# Fitting an antibody to an L,D-TPase domain

Arginine is an awkward partner, with a charged tip that is costly to bury and a greasy stem. This site, on an L,D-TPase catalytic domain-containing protein from Nocardioidaceae, mixes several arginines with acidic and hydrophobic residues.

Target sequence: MSGTTSLPPDSGEGRRIVFSEGQQRVWLVDDAGKVVRTYLVSGSLTDNLFEGTYEVFSRSRHAIGIDDSGTMEYFVRFTHGTGGAAIGFHTIPVDDGKPVQTRAELGTPQSHGCIRQARRDAIALWDFAPVGTTVVVTA

Starting antibody Fv: VH: EVQLVESGGGLVQPGGSLRLSCAASGFTFSFYEMHWVRQAPGKGLEWVAYIDPSSGDTSYADSVKGRFTISADTSKNTAYLQMNSLRAEDTAVYYCAREGDYPTLAFAYWGQGTLVTVSS VL: DIQMTQSPSSLSASVGDRVTITCRASQSILSMLAWYQQKPGKAPKLLIYSASTLQSGVPSRFSGSRSGTDFTLTISSLQPEDFATYYCQQSFNFPITFGQGTKVEIK

Structure prediction before any mutation:
Amino acid sequence: MSGTTSLPPDSGEGRRIVFSEGQQRVWLVDDAGKVVRTYLVSGSLTDNLFEGTYEVFSRSRHAIGIDDSGTMEYFVRFTHGTGGAAIGFHTIPVDDGKPVQTRAELGTPQSHGCIRQARRDAIALWDFAPVGTTVVVTA
Amino acid sequence: EVQLVESGGGLVQPGGSLRLSCAASGFTFSFYEMHWVRQAPGKGLEWVAYIDPSSGDTSYADSVKGRFTISADTSKNTAYLQMNSLRAEDTAVYYCAREGDYPTLAFAYWGQGTLVTVSS
Amino acid sequence: DIQMTQSPSSLSASVGDRVTITCRASQSILSMLAWYQQKPGKAPKLLIYSASTLQSGVPSRFSGSRSGTDFTLTISSLQPEDFATYYCQQSFNFPITFGQGTKVEIK
């Protein structure tokens, strides 16, 4: 294992999810400030998710992607994109029984808004993040 | 219904090789991680390896790294465990297992196991 | 690696007794903990997943709870068919790890 997985500075305080657009990485931080899980993800190819502090407002165990882009699980929503579509965390979508990207590609932008996760990580985030959980997006 | 059927176990000398198979039916194979878990006689459960059939991602217990290889053939709905350089401590019943549907990472489905005996 | 420390290693109890088995994780695993029952010569059977959720078909006398990194399996009124070995398992990170097991014997 090489490189750092340290929590970005100025990423907020208290119990929260931290997503770094530059690192394509999530940290789950408990109310004592301890990182309980960190992992690579794939966020948007475009600059359509702004830095800031958000709050989880809805969750769905199953979802269908817009434009028939496949199905995903464990969708945790915290904001909306420019077209009004929800943005959040979910599993790597599956289209016709095939994932739309490989797990090896996590760590690079791949989506058009949402943050794609390996299934085990998506379930961990779901367990961590009921409605009302703080989400901090950083560079 | 979900079914997992292991095969390929047997008696083998130390240093030998075996390939175990786990034939799966009753679900979309590529949607689920497949795992091997073993249990030596009179001992507890030990996780061995996993594969995500859709991505090919794998992980191994330290005790088997470099000697065992897990693979999957999605056209046959079958996972395999290639075991090389076998040692006496590899003697165990080998189970294949699949996680439950949702929302669980626990092993809800198990085969009945196949015995591997490594002995001179 | 995440160590799962299970206790006790064995116990003897009478039918009708309340039985408690504990499992401690060496680090936070959120609620990503399962409990299994295994009878001699059989594959393990899932009892509890996500620390406290009862698997379909499992009797309600089984329950699970979590306090931080401490997890508990409780059998509220032990039955003769509950003679078995019980294992906890974390699914939080690879490698997947099990507790050492608790053998429950009927007096």

All structures and binding outcomes here are computed predictions, not measurements. Numbering runs sequentially along each chain, without an antibody numbering scheme.

1. Problem: Does D to Q at heavy-chain position 52 improve binding? Solution: Yes, predicted binding rises sharply. The aspartate has no stable contact and glutamine only grazes target R119, but heavy-chain E33 gains a salt bridge to that arginine, so the benefit may be indirect. The change is kept.

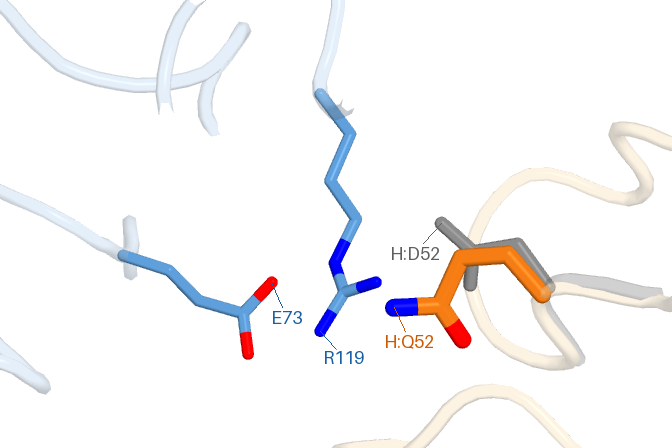
Heavy-chain D to Q at position 52 near target E73 and R119, with the old side chain gray, the new orange and target residues blue. Dashes in these pictures mark polar contacts in a single prediction; the discussion ignores those that don't recur across predictions.

2. Problem: Which binds more strongly, T to A at heavy-chain position 104 or the best design so far? Solution: The variant is predicted to be stronger and is kept. Threonine rests against target I123, which alanine hardly reaches. A smaller residue may let the loop settle more comfortably.

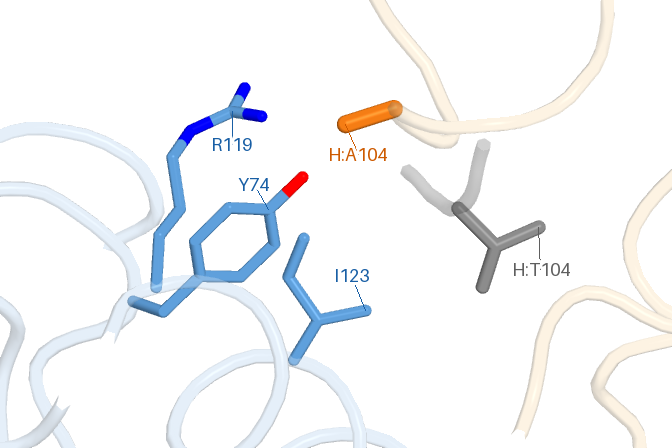
Heavy-chain T to A at position 104, with target Y74, R119 and I123.

3. Problem: Would L to I at heavy-chain position 105, plus F to W at light-chain position 92, tighten or loosen the antibody's hold on the target? Solution: The hold is predicted to loosen, so both are dropped. Both positions retain their contacts and tryptophan adds target V36 and A124, but light-chain L30 loses target A124. Neither change can be blamed alone.

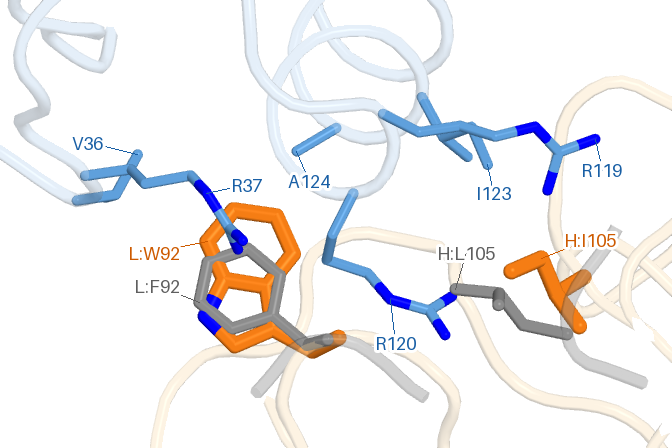
Heavy-chain L to I at position 105 and light-chain F to W at position 92, with target V36, R37, R120, I123 and A124.

4. Problem: What does D to S at heavy-chain position 57 mean for binding? Solution: Reduced predicted binding. Aspartate lies against target R103 and forms a salt bridge, whereas neutral serine only brushes it. Losing that charge pair probably matters, and aspartate stays.

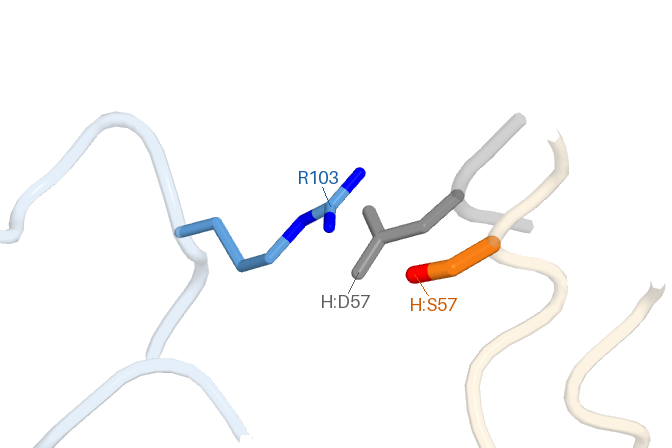
Heavy-chain D to S at position 57, with target R103.

5. Problem: What is the net effect of A to I at heavy-chain position 104? Solution: A loss in modelled binding, so alanine stays. Isoleucine finds no lasting contact, although light-chain S31 gains a hydrogen bond to target D127. Alanine outperforms both threonine and isoleucine, suggesting that branched side chains fit poorly.

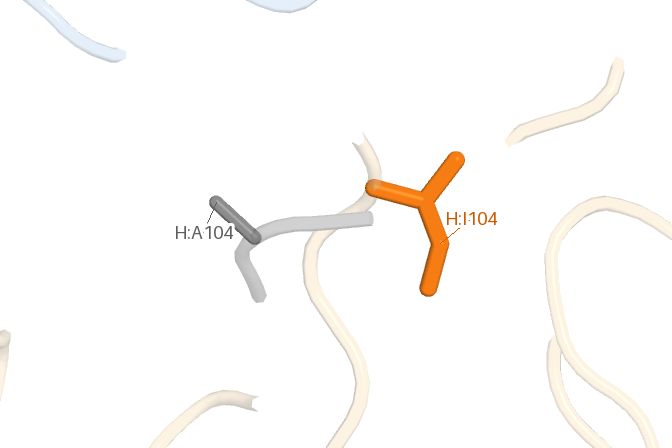
Heavy-chain A to I at position 104, with no target residue close enough to draw.

6. Problem: How should Y to H at heavy-chain position 102 affect target engagement? Solution: No real change is predicted. Tyrosine leans on target R61 and histidine loses that contact, which therefore seems to contribute little. Tyrosine is retained.

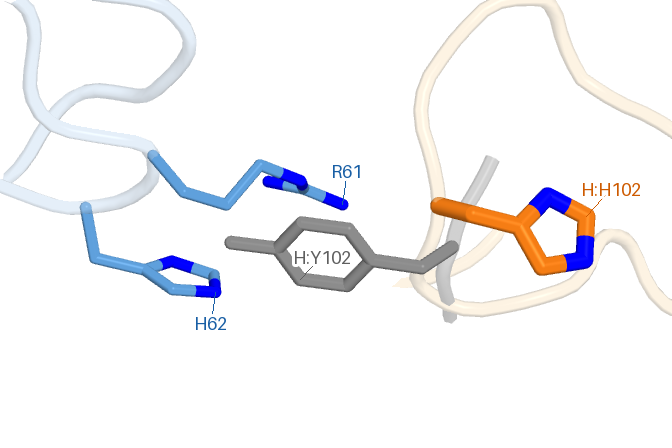
Heavy-chain Y to H at position 102, with target R61 and H62.

7. Problem: Does S to V at light-chain position 28 improve binding? Solution: No, predicted binding stays about the same. Valine nestles against target V36, which serine only skims, but this hydrophobic contact brings no evident benefit. Serine stays.

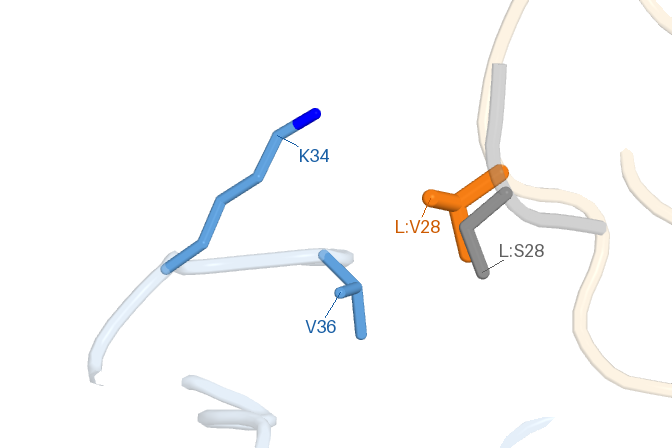
Light-chain S to V at position 28, with target K34 and V36.

8. Problem: Which binds more strongly, F to L at light-chain position 92 or the best design so far? Solution: Neither; they are predicted to be about equivalent. Leucine loses the backbone hydrogen bond to target R37 but reaches target A124. Neighbouring contacts also shift, perhaps balancing out. Phenylalanine stays.

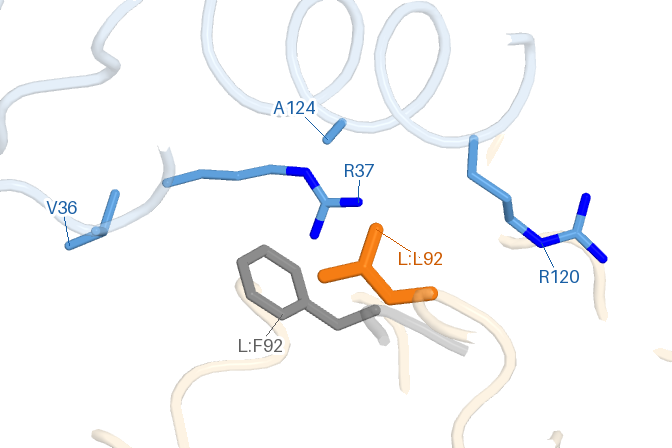
Light-chain F to L at position 92, with target V36, R37, R120 and A124.

9. Problem: Would D to E at heavy-chain position 101, plus F to H at light-chain position 92, help or hurt? Solution: Predicted binding is far worse, and both are dropped. Glutamate adds a salt bridge to target R61, and histidine a hydrogen bond to target R37. However, light-chain L30 loses target A124 and F128, and light-chain S31 loses its backbone bond to target D127. These losses may outweigh the gains.

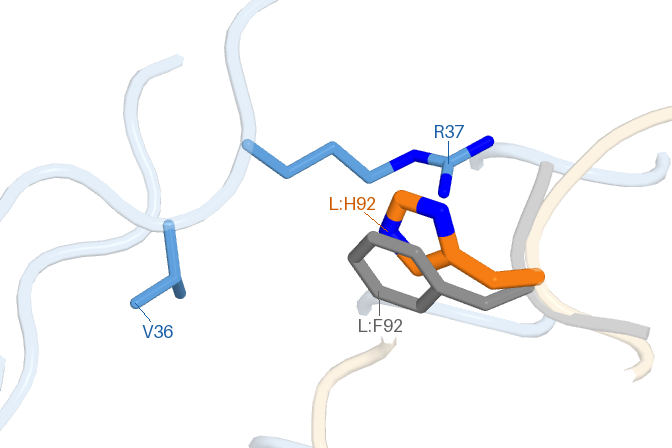
Light-chain F to H at position 92, with target V36 and R37.

10. Problem: What does E to K at heavy-chain position 33 mean for binding? Solution: Greatly reduced predicted binding, so glutamate stays. It bridges target R119 and R120, which would probably repel lysine. The variant cannot be placed reliably, leaving its contacts unknown.

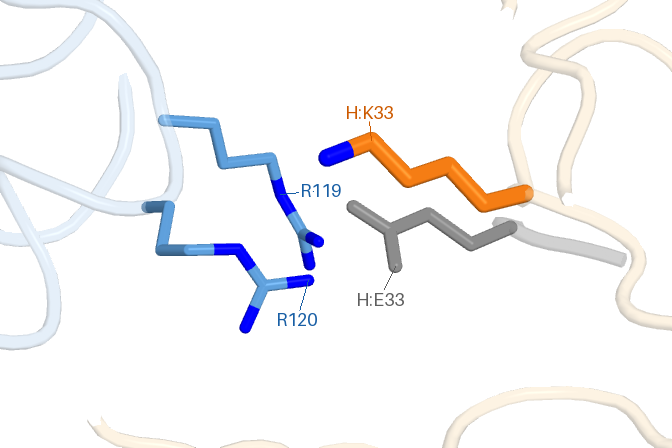
Heavy-chain E to K at position 33, overlaid on the earlier pose with target R119 and R120.

11. Problem: What is the net effect of Y to F at heavy-chain position 102, plus F to E at light-chain position 94? Solution: A gain in computed binding, and both are kept. Glutamate replaces aromatic packing against target R120 with a salt bridge, while heavy-chain F102 only grazes target R61 and Y74. The charge pair plausibly offsets several contacts lost elsewhere, though neither change is tested alone.

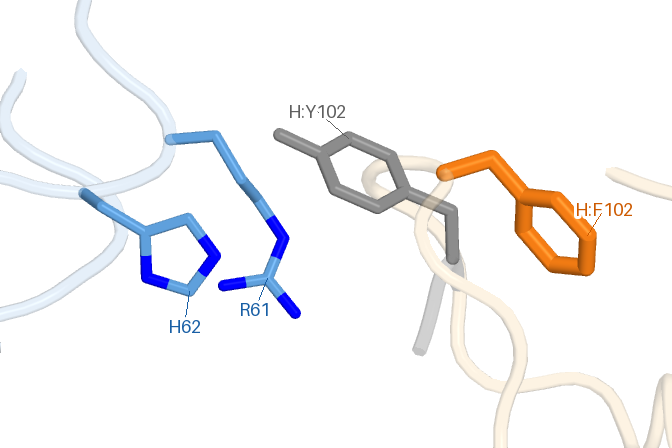
Heavy-chain Y to F at position 102, with target R61 and H62.

12. Problem: How should E to A at heavy-chain position 33, plus L to H at light-chain position 30, affect engagement? Solution: Much weaker engagement is predicted, and neither is kept. Alanine forfeits the salt bridges to target R119 and R120. Histidine trades target V36 and F128 for I123 and D127, and the antibody sits differently. Either change could be responsible.

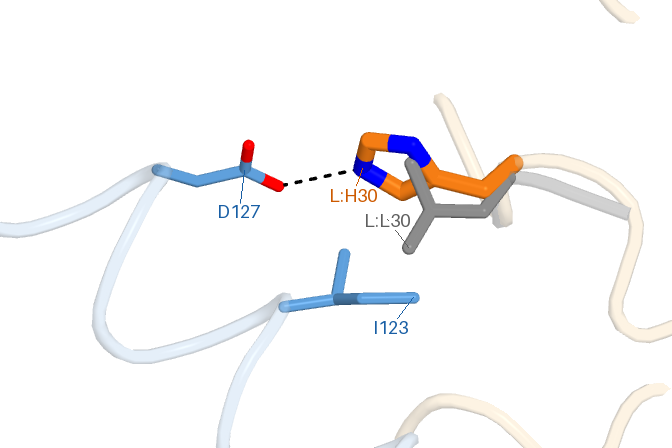
Light-chain L to H at position 30, with target I123 and D127.

13. Problem: Does E to W at heavy-chain position 99 improve binding? Solution: No, predicted binding falls steeply. Tryptophan lies against target R119 but cannot replace the salt bridge, and heavy-chain E33 loses both of its own. The bulky ring seems to disrupt the whole charge network. Glutamate stays.

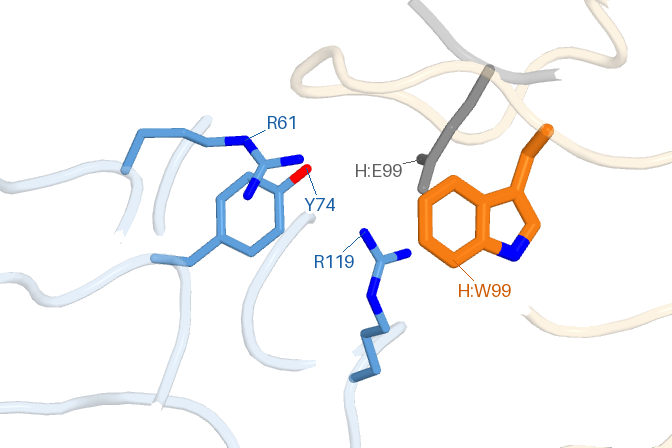
Heavy-chain E to W at position 99, with target R61, Y74 and R119.

14. Problem: Which binds more strongly, T to D at heavy-chain position 58 or the best design so far? Solution: Neither; modelled binding is similar, and threonine stays. Neither residue holds a target contact, suggesting that added negative charge needs a partner within reach.

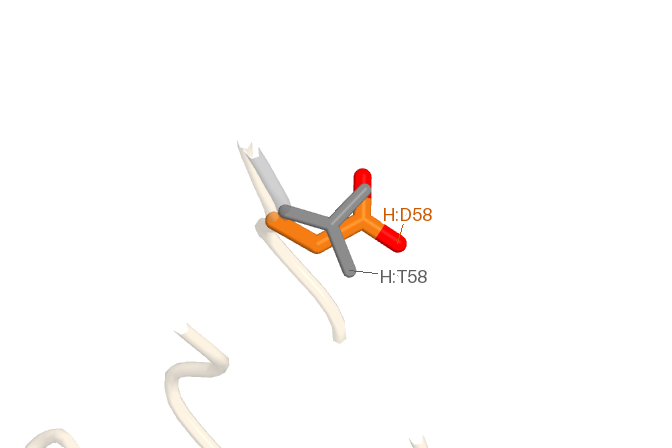
Heavy-chain T to D at position 58, with no target residue close enough to draw.

15. Problem: Would M to L at light-chain position 32 tighten or loosen the antibody's hold on the target? Solution: The hold is predicted to tighten, and leucine is kept. Both residues sit against target I123, A124 and D127, so the contacts do not explain the gain. Leucine's lower flexibility may help.

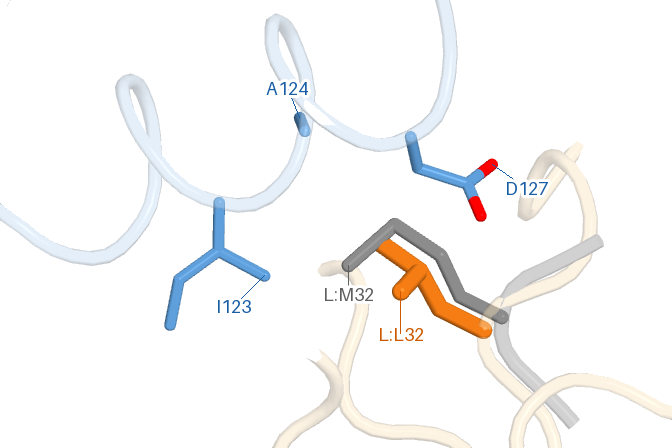
Light-chain M to L at position 32, with target I123, A124 and D127.

16. Problem: What do S to Y at heavy-chain position 54 and P to Q at heavy-chain position 103 mean for binding? Solution: Greatly reduced predicted binding, so both are dropped. Tyrosine presses against target V94, which serine only skims. Glutamine loses proline's packing against target R61 and W126 and its backbone hydrogen bond to target Y74, a possible cause that this pair cannot isolate.

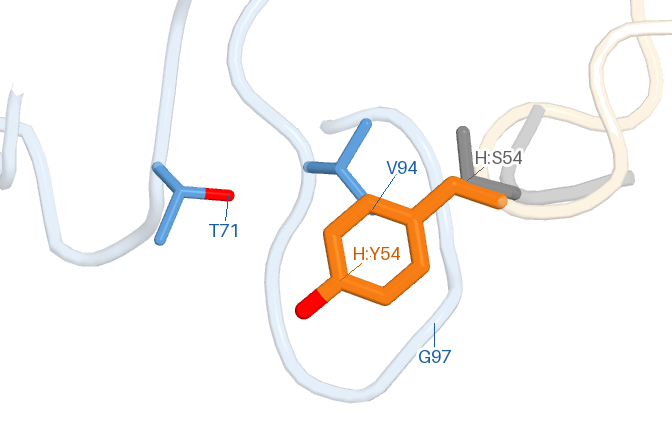
Heavy-chain S to Y at position 54, with target T71, V94 and G97.

17. Problem: What is the net effect of P to Y at heavy-chain position 103? Solution: A large loss in predicted binding. This position again loses target R61, Y74 and W126, now through a single change. Proline stays; its compact ring probably both fits the surface and shapes the loop.

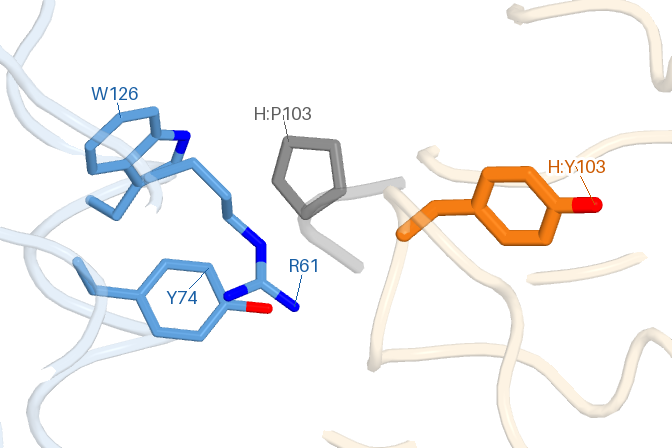
Heavy-chain P to Y at position 103, with target R61, Y74 and W126.

The best design overall carries heavy-chain Q52, F102 and A104 with light-chain L32 and E94. It is predicted to bind far better than the start, with a confidently modelled interface.

Final sequence: VH: EVQLVESGGGLVQPGGSLRLSCAASGFTFSFYEMHWVRQAPGKGLEWVAYIQPSSGDTSYADSVKGRFTISADTSKNTAYLQMNSLRAEDTAVYYCAREGDFPALAFAYWGQGTLVTVSS VL: DIQMTQSPSSLSASVGDRVTITCRASQSILSLLAWYQQKPGKAPKLLIYSASTLQSGVPSRFSGSRSGTDFTLTISSLQPEDFATYYCQQSFNEPITFGQGTKVEIK

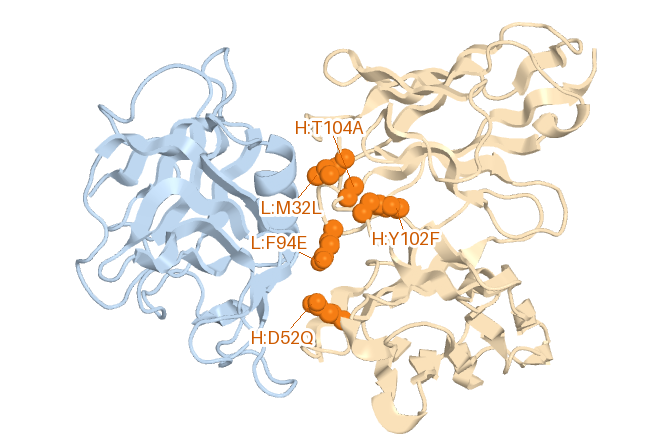
The final complex, with the target pale blue, the binder pale orange and changed side chains as orange spheres.

The predictions favor acids placed directly against target arginines: heavy-chain E33 and E99 and light-chain E94 around target R119 and R120. Aspartate also beats serine at heavy-chain position 57, although its salt bridge is not among the final contacts.

Around those charges, they favor proline at heavy-chain position 103, a small residue at 104 and glutamine over aspartate at 52. Light-chain L30 and L32 cover the hydrophobic patch of target V36, I123, A124 and F128, while light-chain S31 and F92 hydrogen-bond to target D127 and R37, respectively.

They disfavor reversing or removing the central negative charges and replacing the proline. Extra contacts alone promise little, especially when they come at the expense of existing packing.